# Substitutions in a minibinder against a GNAT family acetyltransferase

The target was an acetyltransferase (GNAT) family protein from Eubacteriales.

Target sequence: MITYIDQNLQPDHINQVRLAVGWRALDEARYAEALQKTVYALMAYDDDRPVGLARLIGDGICYVIVDVAVDPAYQKQGIGKTLVLQLLEYVRRQLDKDQDCKILLNASYGKEDFYQKLGFQKMHTGTGMQLILSR

Starting binder sequence: MTFVEQLMGTGFELTPREAERVQRAVEAGASPEEIEAILKELGSGLTAEVVREQLEVVKSTEGRPPEEQIAAFQEVIERAARARR

Structure prediction before any mutation:
Amino acid sequence: MITYIDQNLQPDHINQVRLAVGWRALDEARYAEALQKTVYALMAYDDDRPVGLARLIGDGICYVIVDVAVDPAYQKQGIGKTLVLQLLEYVRRQLDKDQDCKILLNASYGKEDFYQKLGFQKMHTGTGMQLILSR
Amino acid sequence: MTFVEQLMGTGFELTPREAERVQRAVEAGASPEEIEAILKELGSGLTAEVVREQLEVVKSTEGRPPEEQIAAFQEVIERAARARR
């Protein structure tokens, strides 16, 4: 049975999901600090097994969705959709009447249709840019 | 796309120095086991078997649109994950 947890997220469980999708494990203490600065995040579990993750950062005017991942063995069960919809619902509950906000994300190649079906659209006002900064 | 570019396209984030280290090993003809060892130091769970197949994907998808190359690269990981079930 798939359940969703949005409190007491565990960095080691986050790393299990990250490794399952082929991403890099992150330092657990650093991720714990990042979670303290995170607006909202949740994980999906199959019983005690972490199988999905999504995270929201931002300030009420602009948000970014990051770390959307679902264990490949659990894909095509609506888990990714539920994770993202929960982030959108959280943001919707923060808005006062007649307020709007912007929610950004970087869609991995091949995931554009998934996000478009959830109401996102490709940006045509510019190109996304990133910098990987090291000390 | 290089091996490193495809790896990063699947969400494995590397600093420029880390990316250079991995790409140099690939260009020098390092074995999948040697590449696995480097990636493990960087926090990867990718096995030599996955890396071997990923190296073949880089060759077989050369010249295709980036989204096709990355999708094929990621499928290696997804097949391996399903096989563990």

Nothing was measured in the laboratory: every structure and outcome described here was computed.

## Step 1: Valine in place of Ile70

Valine in place of Ile70, in the binder's fifth helix, was predicted to leave binding about the same. Both branched side chains rested against Tyr109 in a target loop, so isoleucine's extra carbon seemed dispensable. The starting design remained the baseline.

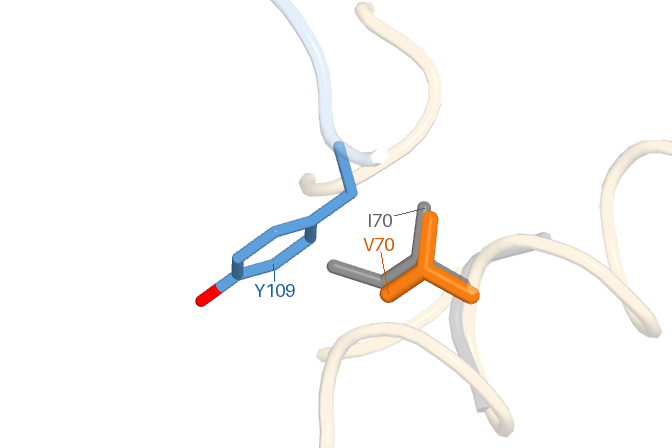
Valine in place of binder Ile70 beside target Tyr109, with the old side chain gray, the new one orange and target residues blue. Each close-up shows one of several predicted models, with close polar atoms joined by dashes; some don't hold up in repeat predictions, and the text doesn't count them.

## Step 2: Alanine in place of Glu18

With alanine in place of Glu18, in the binder's second helix, predicted binding diminished. Glutamate had formed a salt bridge with the target's Arg24, which a methyl group cannot do. The variant could not be placed reliably on the target, suggesting that this charge pair helped anchor the binder. Glutamate stayed.

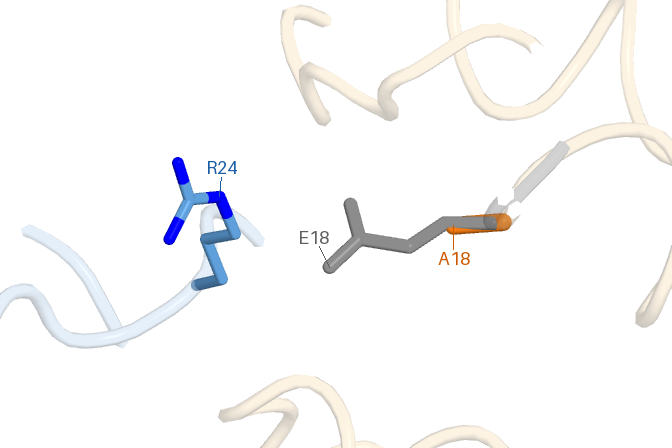
Alanine in place of binder Glu18, shown with target Arg24.

## Step 3: Leucine in place of Arg82

Leucine in place of Arg82, late in the binder's fifth helix, made little difference to predicted binding. Arginine had only grazed the target's Pro72 and Ala73, whereas leucine settled against Ala73. This small nonpolar contact brought no evident benefit, and the substitution was dropped.

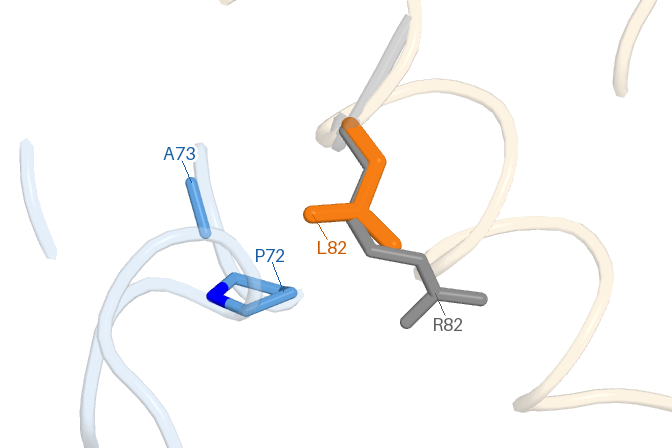
Leucine in place of binder Arg82, near target Pro72 and Ala73.

## Step 4: Arginine in place of Glu67

Arginine in place of Glu67 reversed a charge in the binder's fifth helix and left predicted binding essentially unchanged. It lay against the target's Tyr109, as glutamate had, and added a salt bridge to the target's Glu112. Exposed charge pairs often gain little because water already solvates both partners well, which may have applied here. The baseline kept glutamate.

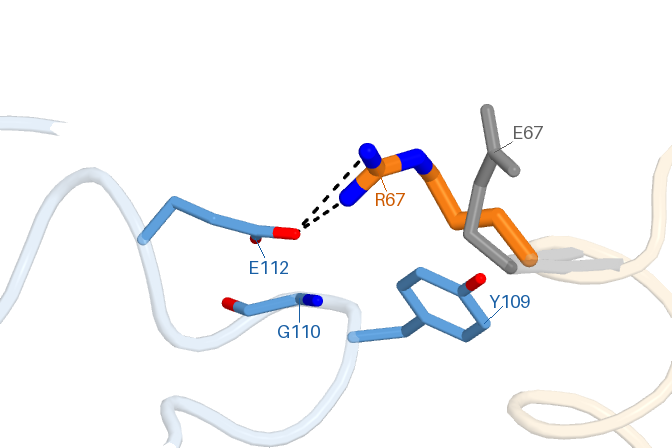
Arginine in place of binder Glu67, with target Tyr109, Gly110 and Glu112.

## Step 5: Isoleucine in place of Ala71

Isoleucine in place of Ala71, also in the binder's fifth helix, was predicted to boost binding. Alanine had made no consistent contact, but isoleucine reached the target's Tyr109 and Gly110. Glycine leaves its backbone accessible, and the larger hydrophobic side chain probably filled vacant space between it and the tyrosine ring. This design became the baseline.

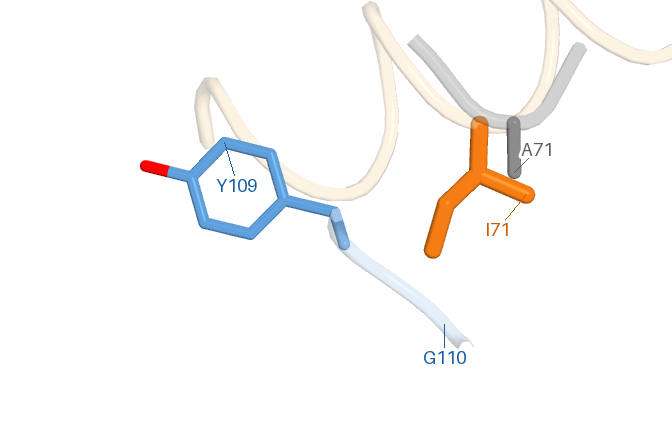
Isoleucine in place of binder Ala71, beside target Tyr109 and Gly110.

## Step 6: Leucine in place of Pro16 and phenylalanine in place of Ile70

Leucine in place of Pro16, in the binder's second helix, together with phenylalanine in place of Ile70, was predicted to diminish binding sharply. Leucine leaned on the target's Ile132, which proline had only brushed, and phenylalanine kept the contact with target Tyr109. The backbone of binder Gly11 also gained a hydrogen bond to target Arg18. These contacts did not explain the loss, and neither substitution could be blamed individually. Both were discarded.

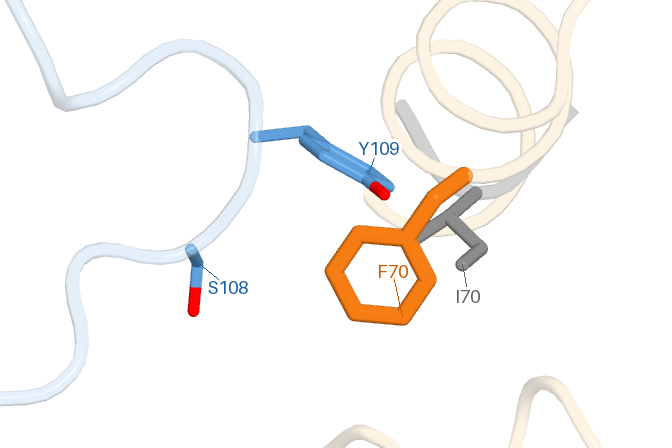
Phenylalanine in place of binder Ile70, with target Ser108 and Tyr109.

## Step 7: Arginine in place of Ile77

Predicted binding diminished with arginine in place of Ile77, in the binder's fifth helix. Isoleucine had covered the target's Gly22; arginine kept that contact and added a hydrogen bond to the backbone of target Leu19. One plausible reading is that this bond could not repay the cost of drawing a charged group out of water into a site suited to hydrocarbon. Isoleucine was retained.

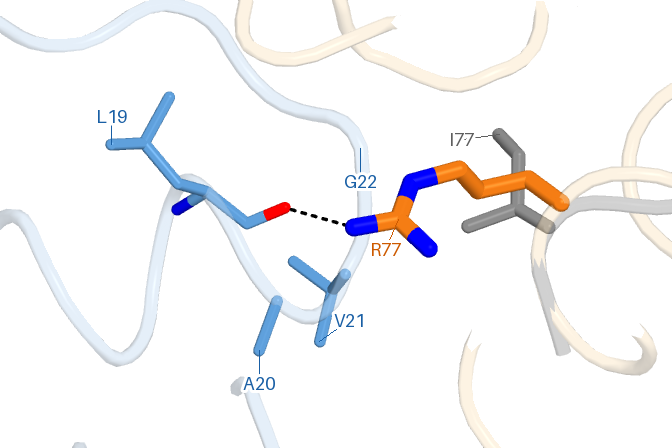
Arginine in place of binder Ile77, alongside target Leu19, Ala20, Val21 and Gly22.

## Step 8: Asparagine in place of Glu78

A boost in binding was predicted for asparagine in place of Glu78, the next residue along that binder helix. Both side chains sat against the target's Pro72, so the contacts offered no clear explanation. A shorter, neutral side chain may simply have been easier to accommodate beside the nonpolar proline ring. Asn78 joined Ile71 in the baseline.

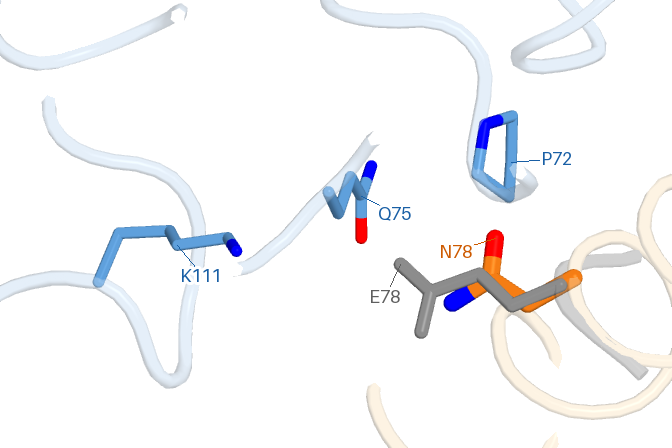
Asparagine in place of binder Glu78, with target Pro72, Gln75 and Lys111.

## Step 9: Glutamine in place of Gly43 and phenylalanine in place of Leu46

Glutamine in place of Gly43 and phenylalanine in place of Leu46, both in the loop after the binder's third helix, were together predicted to boost binding. Glutamine preserved glycine's backbone-to-backbone hydrogen bond with target Ala25, while also resting against that residue and hydrogen bonding to target Arg24. Phenylalanine lay on target Gly22, which leucine had scarcely reached, and binder Arg82 gained contact with target Ala73.

A flat ring suits the exposed backbone of a glycine, and an amide can accept a hydrogen bond from arginine, so either substitution could have helped. Both entered the baseline.

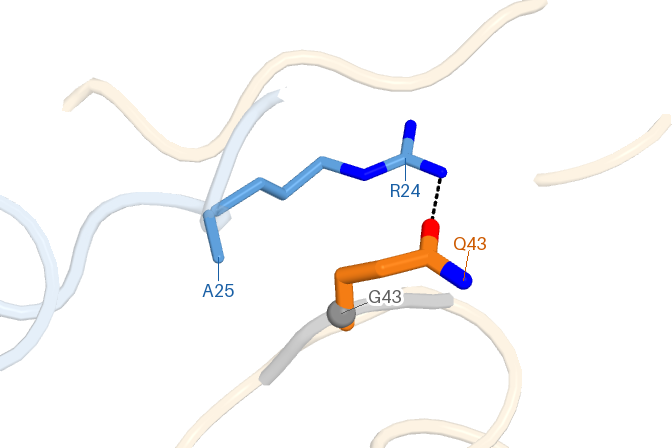
Glutamine in place of binder Gly43, beside target Arg24 and Ala25.

## Step 10: Serine in place of Glu18

Serine in place of the binder's Glu18 was predicted to diminish binding greatly. Short and uncharged, it lost the salt bridge to target Arg24 and found no lasting contact of its own. The backbone hydrogen bond from binder Glu13 to the same arginine also disappeared. Taken with the alanine result, this suggested that glutamate's charge and reach held Arg24 in position for other partners. The baseline was unchanged.

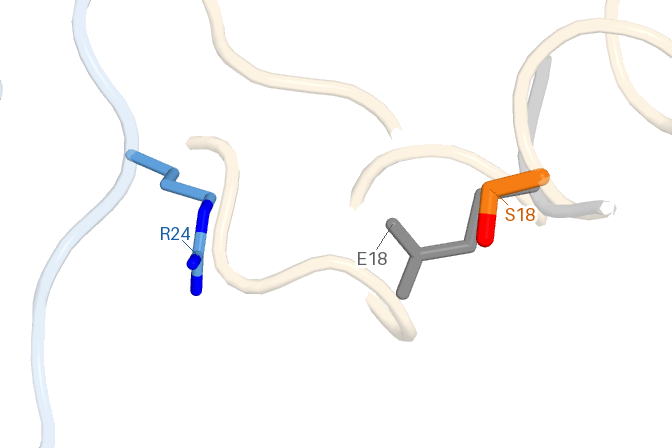
Serine in place of binder Glu18, shown with target Arg24.

## Step 11: Aspartate in place of Leu42

Aspartate in place of Leu42, in the binder's third helix, diminished predicted binding steeply. It kept leucine's backbone hydrogen bond to target Arg24 and added a salt bridge there, while binder Arg85 gained a hydrogen bond to the backbone of target Ala73. The loss therefore had no obvious source among the contacts. Leucine may have supported the binder's own fold, or a second carboxylate may have competed with binder Glu18. The substitution was set aside.

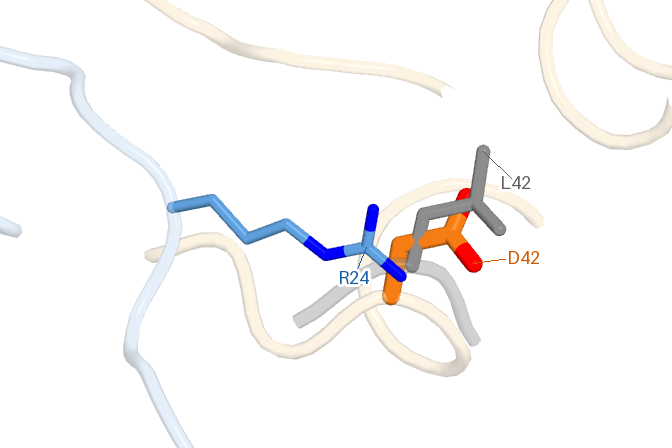
Aspartate in place of binder Leu42, next to target Arg24.

## Step 12: Tryptophan in place of Ile70

With tryptophan in place of the binder's Ile70, binding was predicted to diminish substantially. The indole touched target Ser108 as well as Tyr109, but farther along the helix binder Arg82 lost its contact with target Ala73. The bulky ring may have shifted the helix, a reading consistent with valine being tolerated and the phenylalanine-containing pair faring poorly. Ile70 stayed.

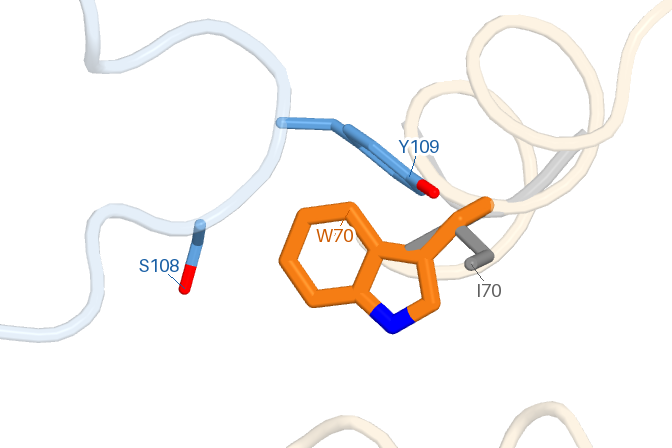
Tryptophan in place of binder Ile70, with target Ser108 and Tyr109.

## Step 13: Phenylalanine in place of Gly45 and tyrosine in place of Arg82

Combining phenylalanine in place of Gly45, in a binder loop, with tyrosine in place of Arg82 was predicted to diminish binding severely. Phenylalanine pressed against target Leu19, which glycine had hardly met, and tyrosine kept arginine's contacts with target Pro72 and Ala73. Nothing in those contacts accounted for the decline. The loop may have needed glycine's backbone freedom, but the two effects could not be separated, and neither substitution was kept.

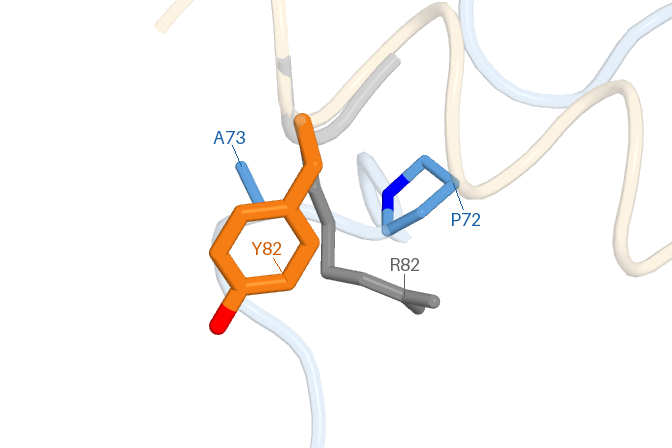
Tyrosine in place of binder Arg82, beside target Pro72 and Ala73.

## Step 14: Tyrosine in place of Arg85

Tyrosine in place of Arg85, the binder's last residue, had no appreciable effect on predicted binding. In this baseline, arginine rested only on target Ala73. Tyrosine spread across the target's Arg49, Asp71, Ala73 and Tyr74 and hydrogen bonded to Asp71. Chain ends are often mobile, which may be why the broader contact counted for little. Arginine remained.

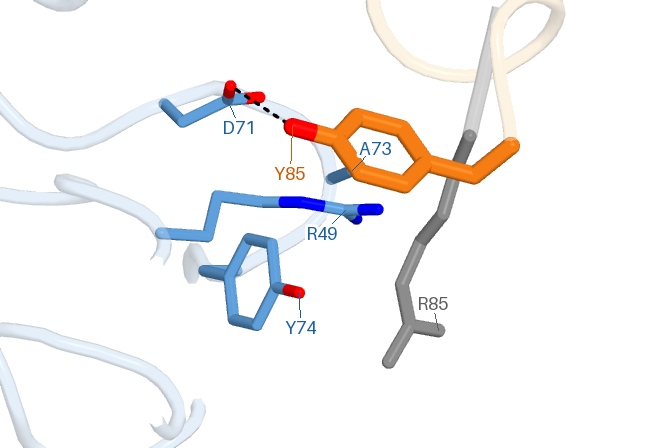
Tyrosine in place of binder Arg85, among target Arg49, Asp71, Ala73 and Tyr74.

## Step 15: Isoleucine in place of Gly11 and leucine in place of Arg85

Isoleucine in place of Gly11, in the loop after the binder's first helix, along with leucine in place of Arg85, was predicted to diminish binding heavily. Glycine had lightly touched target Trp23 and arginine had met target Ala73, but the variant had no dependable bound arrangement to compare. A branched side chain might have distorted the loop that gripped the target's Trp23 and Arg24, although leucine's share of the loss was unknown. Both were rejected.

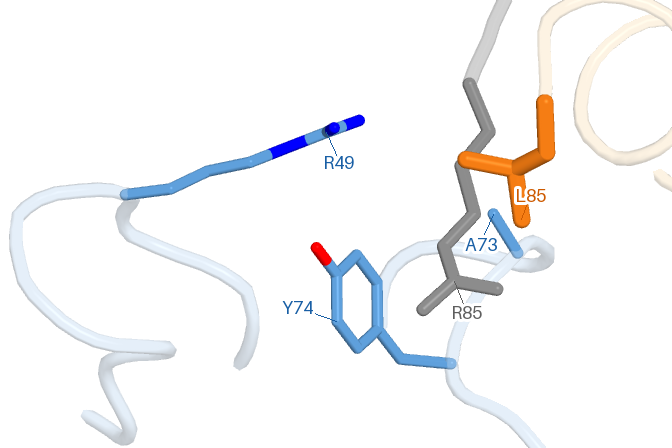
Leucine in place of binder Arg85, with target Arg49, Ala73 and Tyr74.

## Step 16: Lysine in place of Glu67

Predicted binding held roughly steady with lysine in place of the binder's Glu67. Like arginine earlier, lysine kept the contact with target Tyr109 and formed a salt bridge to target Glu112. The position appeared to accept a long side chain of either charge, and the baseline kept glutamate.

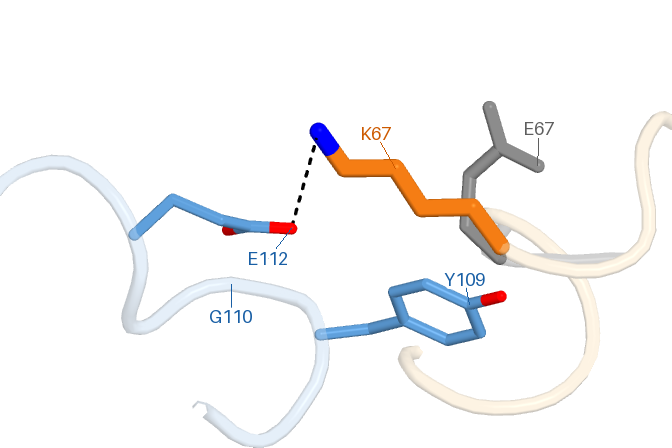
Lysine in place of binder Glu67, with target Tyr109, Gly110 and Glu112.

## The final design

The best design was the baseline established in step 9, carrying Gln43, Phe46, Ile71 and Asn78. Its interface was modelled with confidence, and together these substitutions were predicted to boost binding greatly over the start.

Final binder sequence: MTFVEQLMGTGFELTPREAERVQRAVEAGASPEEIEAILKELQSGFTAEVVREQLEVVKSTEGRPPEEQIIAFQEVINRAARARR

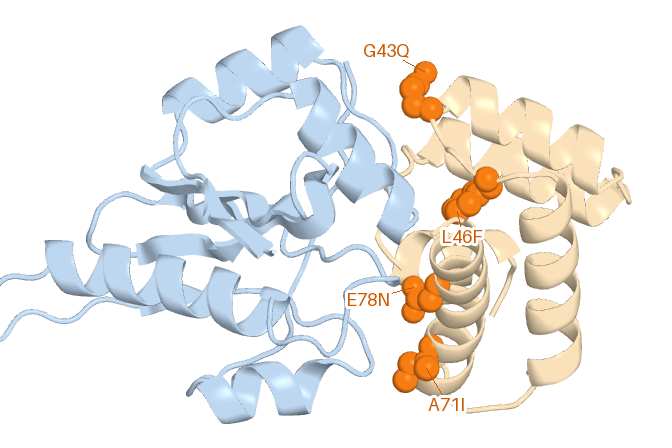
The whole final complex, with the target pale blue, the binder pale orange and side chains that differ from the start as orange spheres.

## What this target wants from a binder

The predictions favored a close grip on the target loop from Gly22 to Ala25, especially Arg24. On the binder, that meant glutamate at position 18 for the salt bridge, backbone hydrogen bonds from Thr10, Glu13, Leu42 and Gln43, and the Phe12 ring against target Trp23 and Arg24. Gln43 and Phe46 were favored as a pair, offering an amide to Arg24 and an aromatic face to Gly22.

Along the binder's fifth helix, the predictions favored branched aliphatic side chains: isoleucine or valine at 70 and isoleucine at 71 for the target's Tyr109 and Gly110, and isoleucine at 77 over its Gly22. Binder Gln74 hydrogen bonded to the backbone of target Val21, and neutral asparagine at 78 was preferred to glutamate beside target Pro72. Binder positions 67, 82 and 85 tolerated the single substitutions tried without gaining from them.

The predictions argued against small neutral residues at binder position 18, aspartate at 42, tryptophan at 70 and arginine at 77. Replacing the binder's Gly11, Pro16 or Gly45 also called for caution, though each was changed only within a pair. Added salt bridges and hydrogen bonds often failed to boost predicted binding, so a side chain's fit to its site appeared to matter more than the contacts it could add.